# A nanobody interface with a YopX domain protein

The target is the YopX protein domain-containing protein from a Bacteroidales bacterium.

Target sequence: MEKLISWKRGIFSRTYTFYSNSLEIGFLKIGAWSNNAKGSINGKEYEFITKGLFKQETSIIDCKISSIVGTIIYNSWKSKAIIKLVDGTEYNWQYTNFWHTKWSLNKELYFINYKGSCFKGEIVSYISDELLIISGLFISNYYSQKNAAAAVT

Starting nanobody, numbered sequentially along its chain: QVQLQESGGGLVQAGGSLRLSCAASGSGLRVLVMGWYRQAPGKQRELVAAIMSSGSTIYANSVKGRFTISRDNAANTVYLQMNSLKPEDTAVYYCNVLALLRGGPDRSYWGQGTQVTVSS

This is the structural model for those sequences.
């Protein structure tokens, strides 16, 4: 069954807030000086720790058990990513339109579809996994920050 | 139990057209997403197109503008209209369906595959 979720972020905020049926259900808070983040949906909390200089990877830590539960591997020249869970399951992340205002996370026909901007957007999920829903927004933020940094240098 | 009946495919000259269809049947079946994957010899299976129950579509970049996916929700049938075919489109095309059986979880179902061969 599909899930409908939205997000909002204030102009001066580093925090995305998730909503379902107009009720706040979670957040994704980006660190001020890093590509690290903390996210939660329905009380399930995850930490995103990014390491590396040129070939970066992000570890996903389940805060309840203090263990790595997945890794995000980036393909920056194609603006794509792969999420590898510790059980061996892999999900692909990619933009789905030219303007980079739509993107998806999928394994086969199991999709999480995103559309929006840095200030608000919508999610239609065919996957019941809070980690994956949060991760799809995290990766879009990662590429947004990476592209902004490249433009200044 | 879910049955997928695929039809269409075959041999066609470059620039030609083919239409694939896939009908899903089963007692208490609720179809969420339907789509097509293809696999050429020596290559990984790749998504060609998908269509959600809402009507929203996703296409691989290599087929945008040439292929059109559509569905008939009453018949639980997905169609792939393939126009302006190229030799690179030669592959086995697999119907894929994400569906819910009454009282059960979402499951992915695959067709047996249909050969499409595009000659120069």
């Amino acid at each position: 069954m599909e899930k409908l979720i939205s997000w909002k972020r204030g102009i001066f905020s580093r925090t995305y807030t998730f909503y379902s049926n107009s009720l706040e259900i979670g957040f994704l808070k980006i660190g001020a000086w890093s590509n690290n983040a903390k996210g939660s949906i329905n009380g399930k909390e995850y930490e995103f720790i990014t390491k590396g200089l040129f070939k970066q990877e992000t570890s996903i830590i389940d805060c309840k058990i203090s263990s790595i539960v997945g890794t995000i591997i980036y393909n920056s020249w194609k603006s794509k990513a792969i999420i590898k869970l510790v059980d061996g399951t892999e999900y692909n992340w990619q933009y789905t339109n030219f303007w980079h205002t739509k993107w998806s996370l999928n394994k086969e026909l199991y999709f999480i579809n995103y559309k929006g901007s840095c200030f608000k957007g919508e999610i239609v999920s065919y996957i019941s996994d809070e980690l994956l829903i949060i991760s799809g927004l995290f990766i879009s933020n990662y590429y947004s920050q990476k592209n902004a940094a490249a433009a200044v240098t | 139990q879910v049955q997928l009946q695929e039809s269409g495919g075959g041999l066609v000259q470059a620039g030609g057209s083919l239409r694939l269809s896939c009908a899903a049947s089963g007692s208490g079946l609720r179809v969420l997403v339907m789509g097509w994957y293809r696999q050429a010899p020596g290559k990984q299976r790749e998504l060609v197109a998908a269509i959600m129950s809402s009507g929203s579509t996703i296409y691989a970049n290599s087929v945008k503008g040439r292929f059109t996916i559509s569905r008939d929700n009453a018949a639980n049938t997905v169609y792939l209209q393939m126009n302006s075919l190229k030799p690179e489109d030669t592959a086995v095309y697999y119907c894929n369906v994400l569906a819910l059986l009454r009282g059960g979880p979402d499951r992915s179902y695959w067709g047996q595959g249909t050969q499409v061969t595009v000659s120069s």

All structures and outcomes were computed rather than measured, with changes in binding reflecting a model's judgment of each interface.

## The CDR2 and CDR3 contacts

The first variant carried Ser53→Thr + Ser108→Gln. In CDR2, Ser53 had grazed target Glu2 and Tyr126, while Ser108 in CDR3 had hydrogen-bonded to target Glu108 and Tyr110. The variant ranked far better and became the template for further edits. Thr53 made no lasting contact, but Gln108 lay against target Glu108 and Tyr110, bonding to Glu108 and the Leu109 backbone. The longer amide may have suited this loop, although neither edit was tested alone.

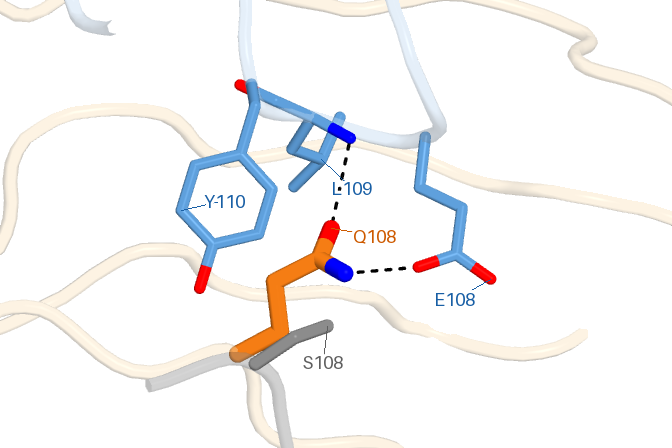
Ser108→Gln beside target Glu108, Leu109 and Tyr110, with the old side chain gray, the new one orange and target residues blue. The close-ups each come from a single predicted structure, whose polar contacts are dashed; a bond that most other predictions lack is treated as absent in the text.

Met52→Phe replaced a CDR2 side chain that rested on target Phe111 and Tyr126. This edit was predicted to improve binding and was carried forward. Phe52 kept both partners and added target Asn113, and the binder's Thr53 gained a hydrogen bond to target Glu2. A flat, rigid ring probably fitted the aromatic patch more closely than flexible methionine.

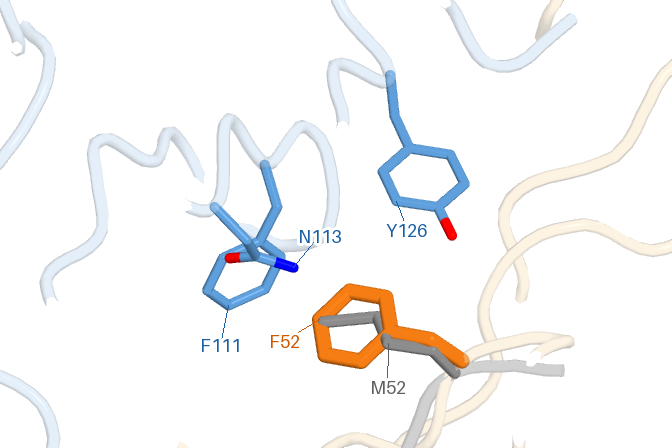
Met52→Phe beside target Phe111, Asn113 and Tyr126.

Phe52→Tyr + Asn96→Arg altered that ring along with a CDR3 residue touching target Leu109. The pair ranked far worse, and the model could not place the nanobody reliably. Burying either a hydroxyl or a large charged group could have been costly.

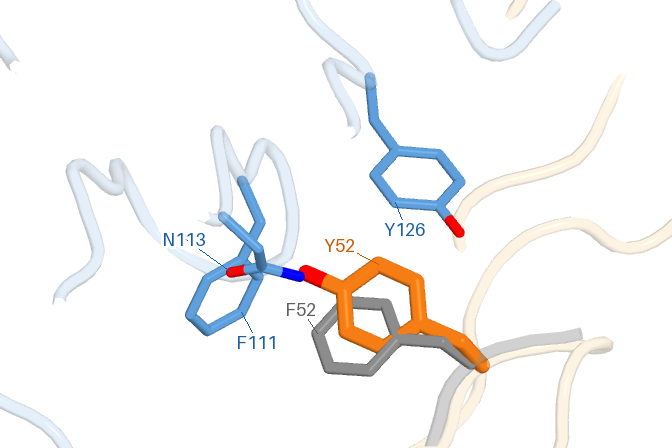
Phe52→Tyr, overlaid on the template's pose, beside target Phe111, Asn113 and Tyr126.

Asp106→Lys reversed the charge of a CDR3 residue hydrogen-bonded to the backbone of target Met1. The ranking hardly moved, and the template kept Asp106. Lysine bonded to the backbone of target Tyr126 instead, so one polar contact may simply have replaced another.

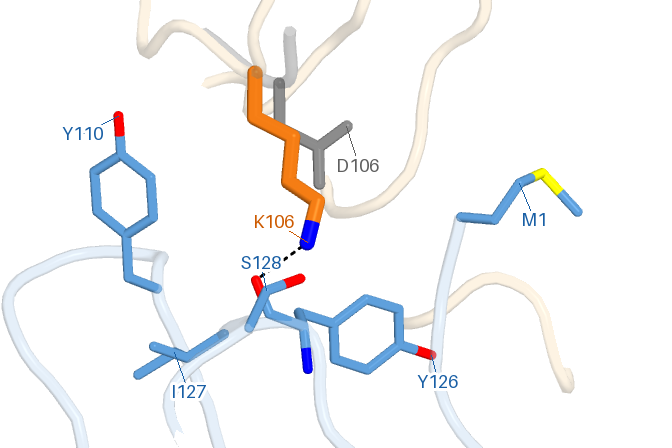
Asp106→Lys among target Met1, Tyr110, Tyr126, Ile127 and Ser128.

## The surface facing target Leu109 and Phe111

Gly35→Asn + Ala50→Thr enlarged two small residues. Gly35 in CDR1 had brushed target Leu109, and Ala50 in CDR2 had touched target Phe111. Predicted binding was greatly impaired, with no dependable docking arrangement. There may have been too little room for added polar bulk at one or both sites.

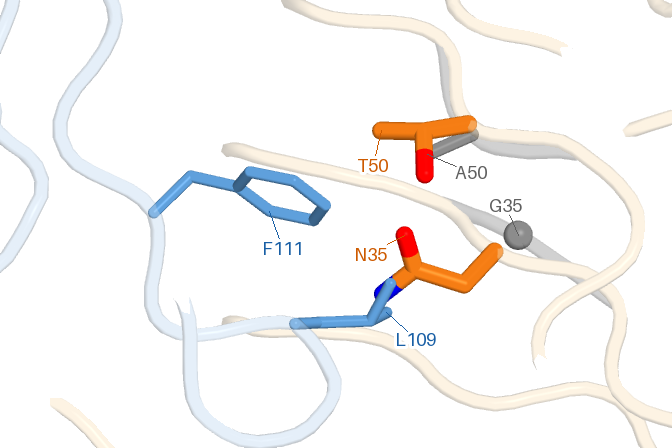
Gly35→Asn + Ala50→Thr, overlaid on the template's pose, near target Leu109 and Phe111.

Phe52→Gln exchanged the ring lying against target Phe111, Asn113 and Tyr126 for an amide. This variant ranked far below the template, and its placement was uncertain. Glutamine resembles the original methionine in length, so its polarity was a likely liability on this largely nonpolar patch.

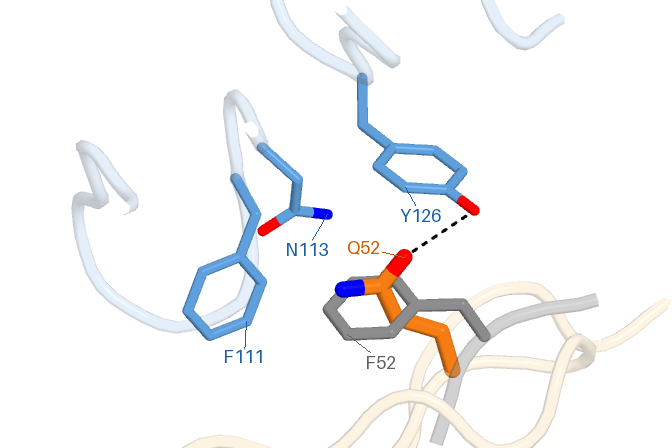
Phe52→Gln beside target Phe111, Asn113 and Tyr126.

Phe52→Arg + Leu98→Phe put a charge at the same site and enlarged a CDR3 residue that leaned on target Leu109 and Tyr110. The result ranked far worse, without a trustworthy model of the complex. A charge against the aromatic patch or crowding at position 98 could have been responsible.

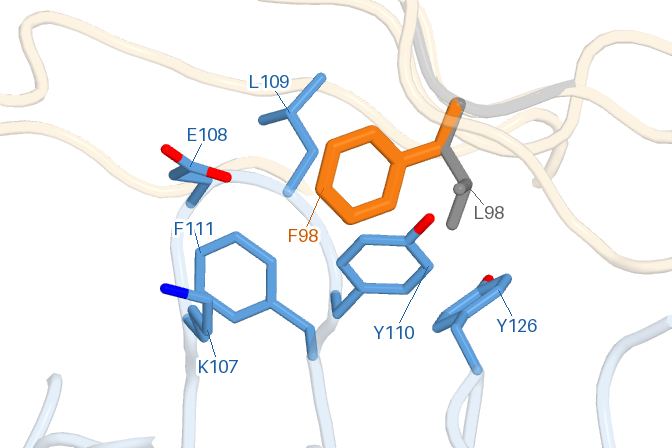
Leu98→Phe, overlaid on the template's pose, near target Glu108, Leu109, Tyr110 and Phe111.

In Phe52→Leu + Asp106→Tyr, the ring on target Phe111, Asn113 and Tyr126 became aliphatic, and the acid bonded to the target's Met1 backbone became aromatic. Together the edits were predicted to impair binding severely. No convincing binding geometry emerged, and their separate effects could not be read from this variant.

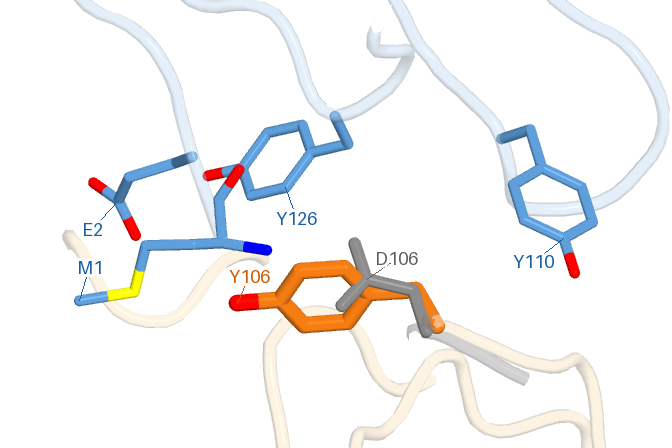
Asp106→Tyr, overlaid on the template's pose, near target Met1, Glu2, Tyr110 and Tyr126.

Gln108→Tyr replaced the amide that bonded to target Glu108 and the Leu109 backbone. The ranking fell steeply, and the nanobody found no reliable position. Both serine and glutamine had formed hydrogen bonds here, and a bulky, rigid ring probably could not reproduce their geometry.

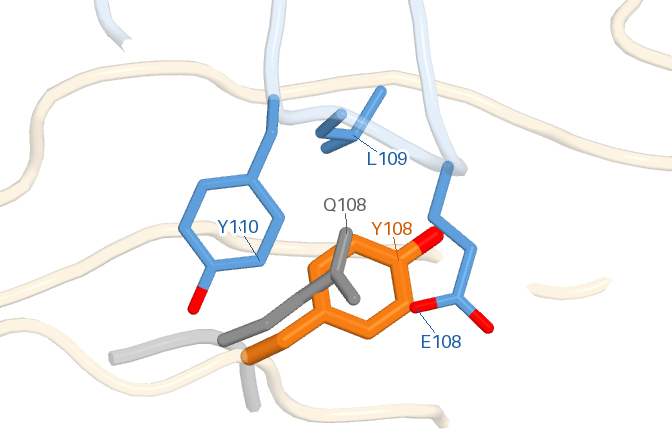
Gln108→Tyr beside target Glu108, Leu109 and Tyr110.

## The region around target Tyr126 and its neighbors

Leu32→Tyr + Phe52→Tyr changed two residues, in CDR1 and CDR2, that both touched target Tyr126. The variant ranked far worse and could not be docked with confidence. It shared Tyr52 with an earlier low-ranking pair, which cast suspicion on that residue without clearing Tyr32.

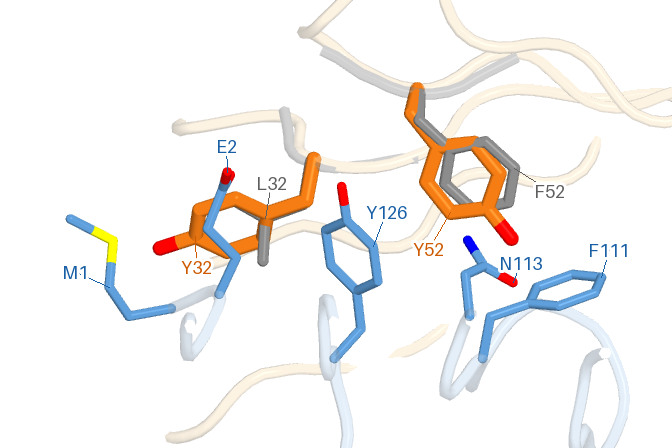
Leu32→Tyr + Phe52→Tyr, overlaid on the template's pose, near target Glu2, Phe111, Asn113 and Tyr126.

Ser54→Thr + Asp106→Glu added one carbon at each site. Ser54 in CDR2 had lacked a regular partner, while Asp106 had bonded to the backbone of target Met1. This pair ranked better and became the new template. Thr54 reached target Val124, and Glu106 preserved the Met1 bond. The binder's Thr53 also settled against target Glu2 and gained a backbone hydrogen bond to target Tyr126. Closer seating of CDR2 was a plausible cause, though the credit could not be divided between the edits.

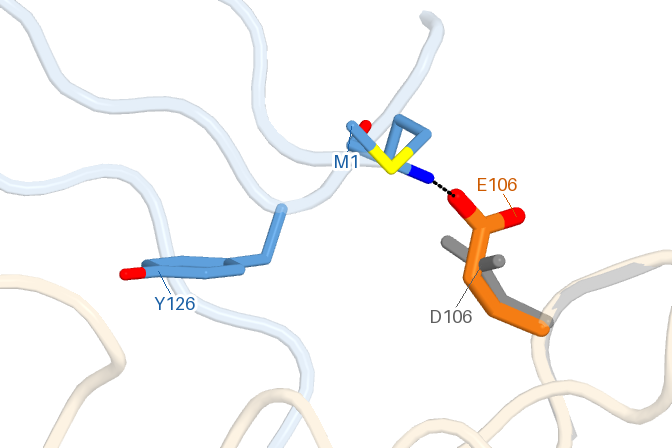
Asp106→Glu near target Met1 and Tyr126.

Asn96→Leu made the residue touching target Leu109 nonpolar. Predicted binding was essentially unchanged, so Asn96 stayed. Leucine kept that contact, and the binder's Leu32 and Leu100 reached target Met1. However, its Tyr37 and Glu106 lost their hydrogen bonds to the target backbone, and the gains and losses may have canceled.

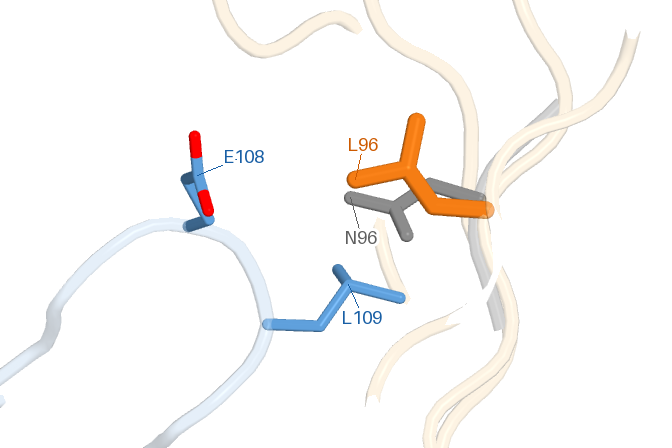
Asn96→Leu beside target Glu108 and Leu109.

Ala50→Arg + Thr54→Ser changed an alanine that now only skimmed target Leu109 and Phe111, along with the threonine touching target Val124. The variant ranked much worse, and its orientation on the target was unresolved. Earlier templates had tolerated Ser54, so a large charged residue at position 50 was the likelier cause, though it was not tested alone.

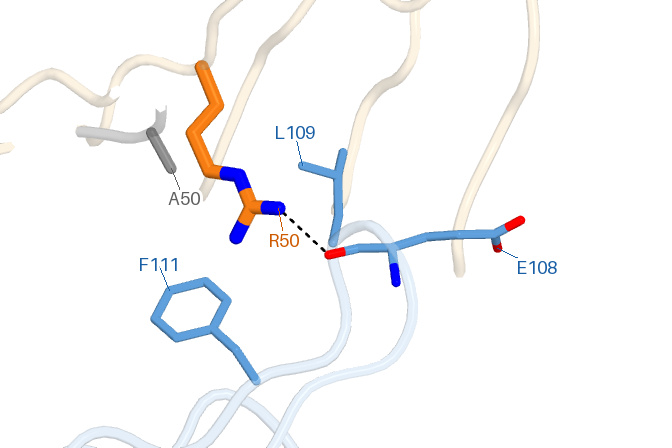
Ala50→Arg near target Glu108, Leu109 and Phe111.

Leu100→Thr shortened a CDR3 residue in glancing contact with target Met1. It ranked level with the template and was not kept. Threonine had no persistent partner, suggesting that the leucine contact had contributed little.

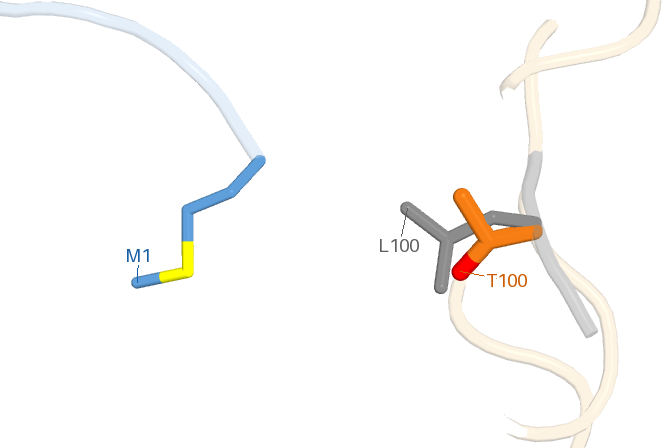
Leu100→Thr near target Met1.

## The CDR2 loop and the aromatic patch

Phe52→Leu was next made alone, at the residue covering target Phe111, Asn113 and Tyr126. It was predicted to impair binding greatly. Leucine still touched all three, while the binder's Ala50 regained target Phe111 and its Ile58 lost target Thr96. These small shifts did not explain so large a drop. Perhaps the branched side chain fitted less well than either a flat ring or pliable methionine.

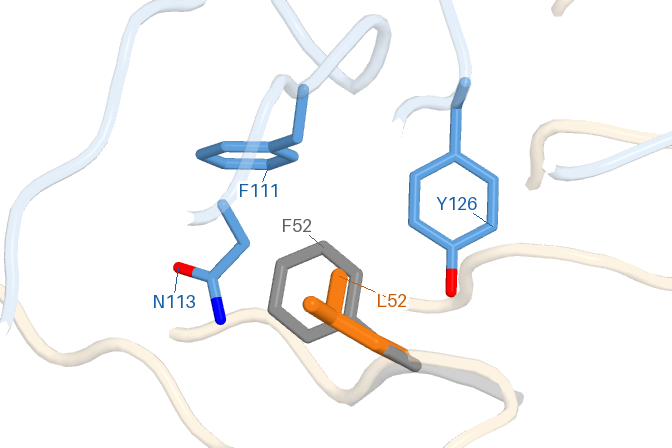
Phe52→Leu beside target Phe111, Asn113 and Tyr126.

Val33→Met + Thr53→Tyr enlarged two β-branched residues. Val33 in CDR1 had nestled against target Leu109 and Tyr126, and Thr53 had hydrogen-bonded to target Glu2 and Tyr126. The combination ranked far worse, leaving the binding mode uncertain. Crowding at either site, or loss of the threonine's bonds, might have unsettled the interface.

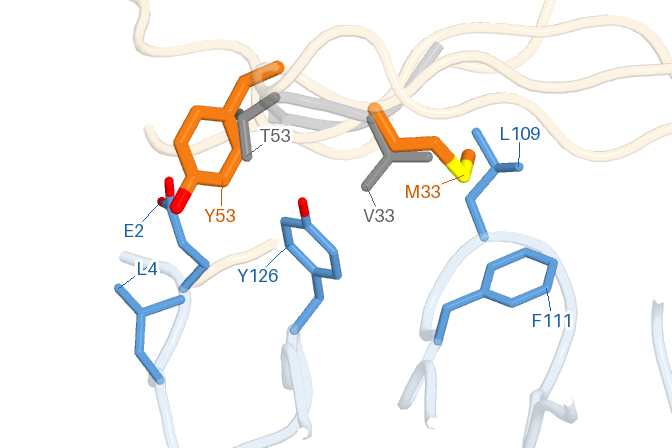
Val33→Met + Thr53→Tyr, overlaid on the template's pose, near target Glu2, Leu109, Phe111 and Tyr126.

Phe52→Tyr, on its own, added only a hydroxyl to the ring facing target Phe111, Asn113 and Tyr126. The ranking dropped sharply, and no credible complex was obtained. The hydroxyl probably lacked either room or a bonding partner. This edit alone could have accounted for the poor showing of both pairs that contained it.

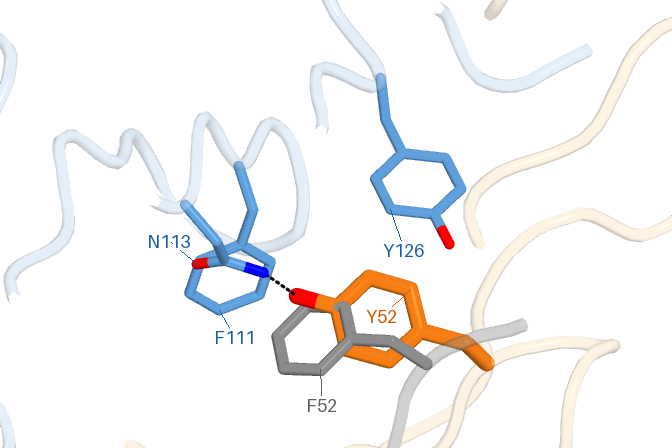
Phe52→Tyr beside target Phe111, Asn113 and Tyr126.

## What the target wants from a binder

The best design carried Met52→Phe + Ser53→Thr + Ser54→Thr + Asp106→Glu + Ser108→Gln. It ranked far better than the starting nanobody, and its interface was predicted with confidence.

Final sequence: QVQLQESGGGLVQAGGSLRLSCAASGSGLRVLVMGWYRQAPGKQRELVAAIFTTGSTIYANSVKGRFTISRDNAANTVYLQMNSLKPEDTAVYYCNVLALLRGGPERQYWGQGTQVTVSS

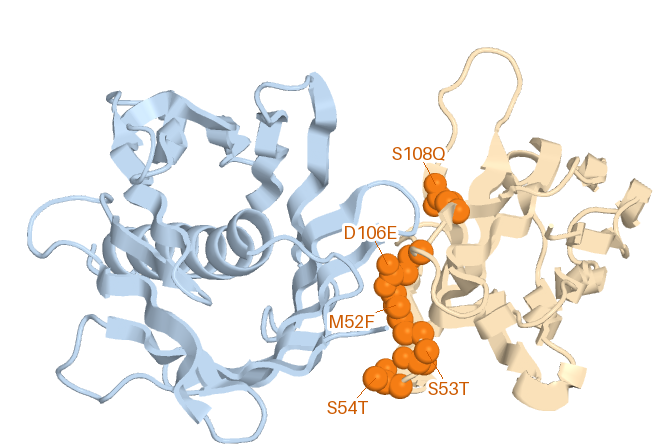
The final complex, with the target pale blue, the binder pale orange and side chains that differ from the start shown as orange spheres.

The predictions favored phenylalanine at binder position 52, against target Phe111, Asn113 and Tyr126. Methionine served less well, and leucine, glutamine and tyrosine each ranked far worse, so neither hydrophobicity nor aromaticity was enough. Nearby, the best design used small threonines, with Thr53 bonding to target Glu2 and Tyr126 and Thr54 touching target Val124. Its nonpolar Leu32, Val33, Ile58 and Leu98 covered the surrounding surface.

At the target's Glu108 loop, the predictions favored a flexible hydrogen-bonding residue, the binder's Gln108, over tyrosine. The framework contributed there too, through a backbone-directed hydrogen bond from Tyr37, a salt bridge from Arg45 and contact from Trp110. Binder positions 96, 100 and 106 were more forgiving, accepting leucine, threonine and lysine, respectively.

Beyond substitutions at Phe52 and a ring at position 108, the predictions argued against added bulk at binder positions 32, 33, 35, 50, 53 and 98, although that evidence came only from paired edits.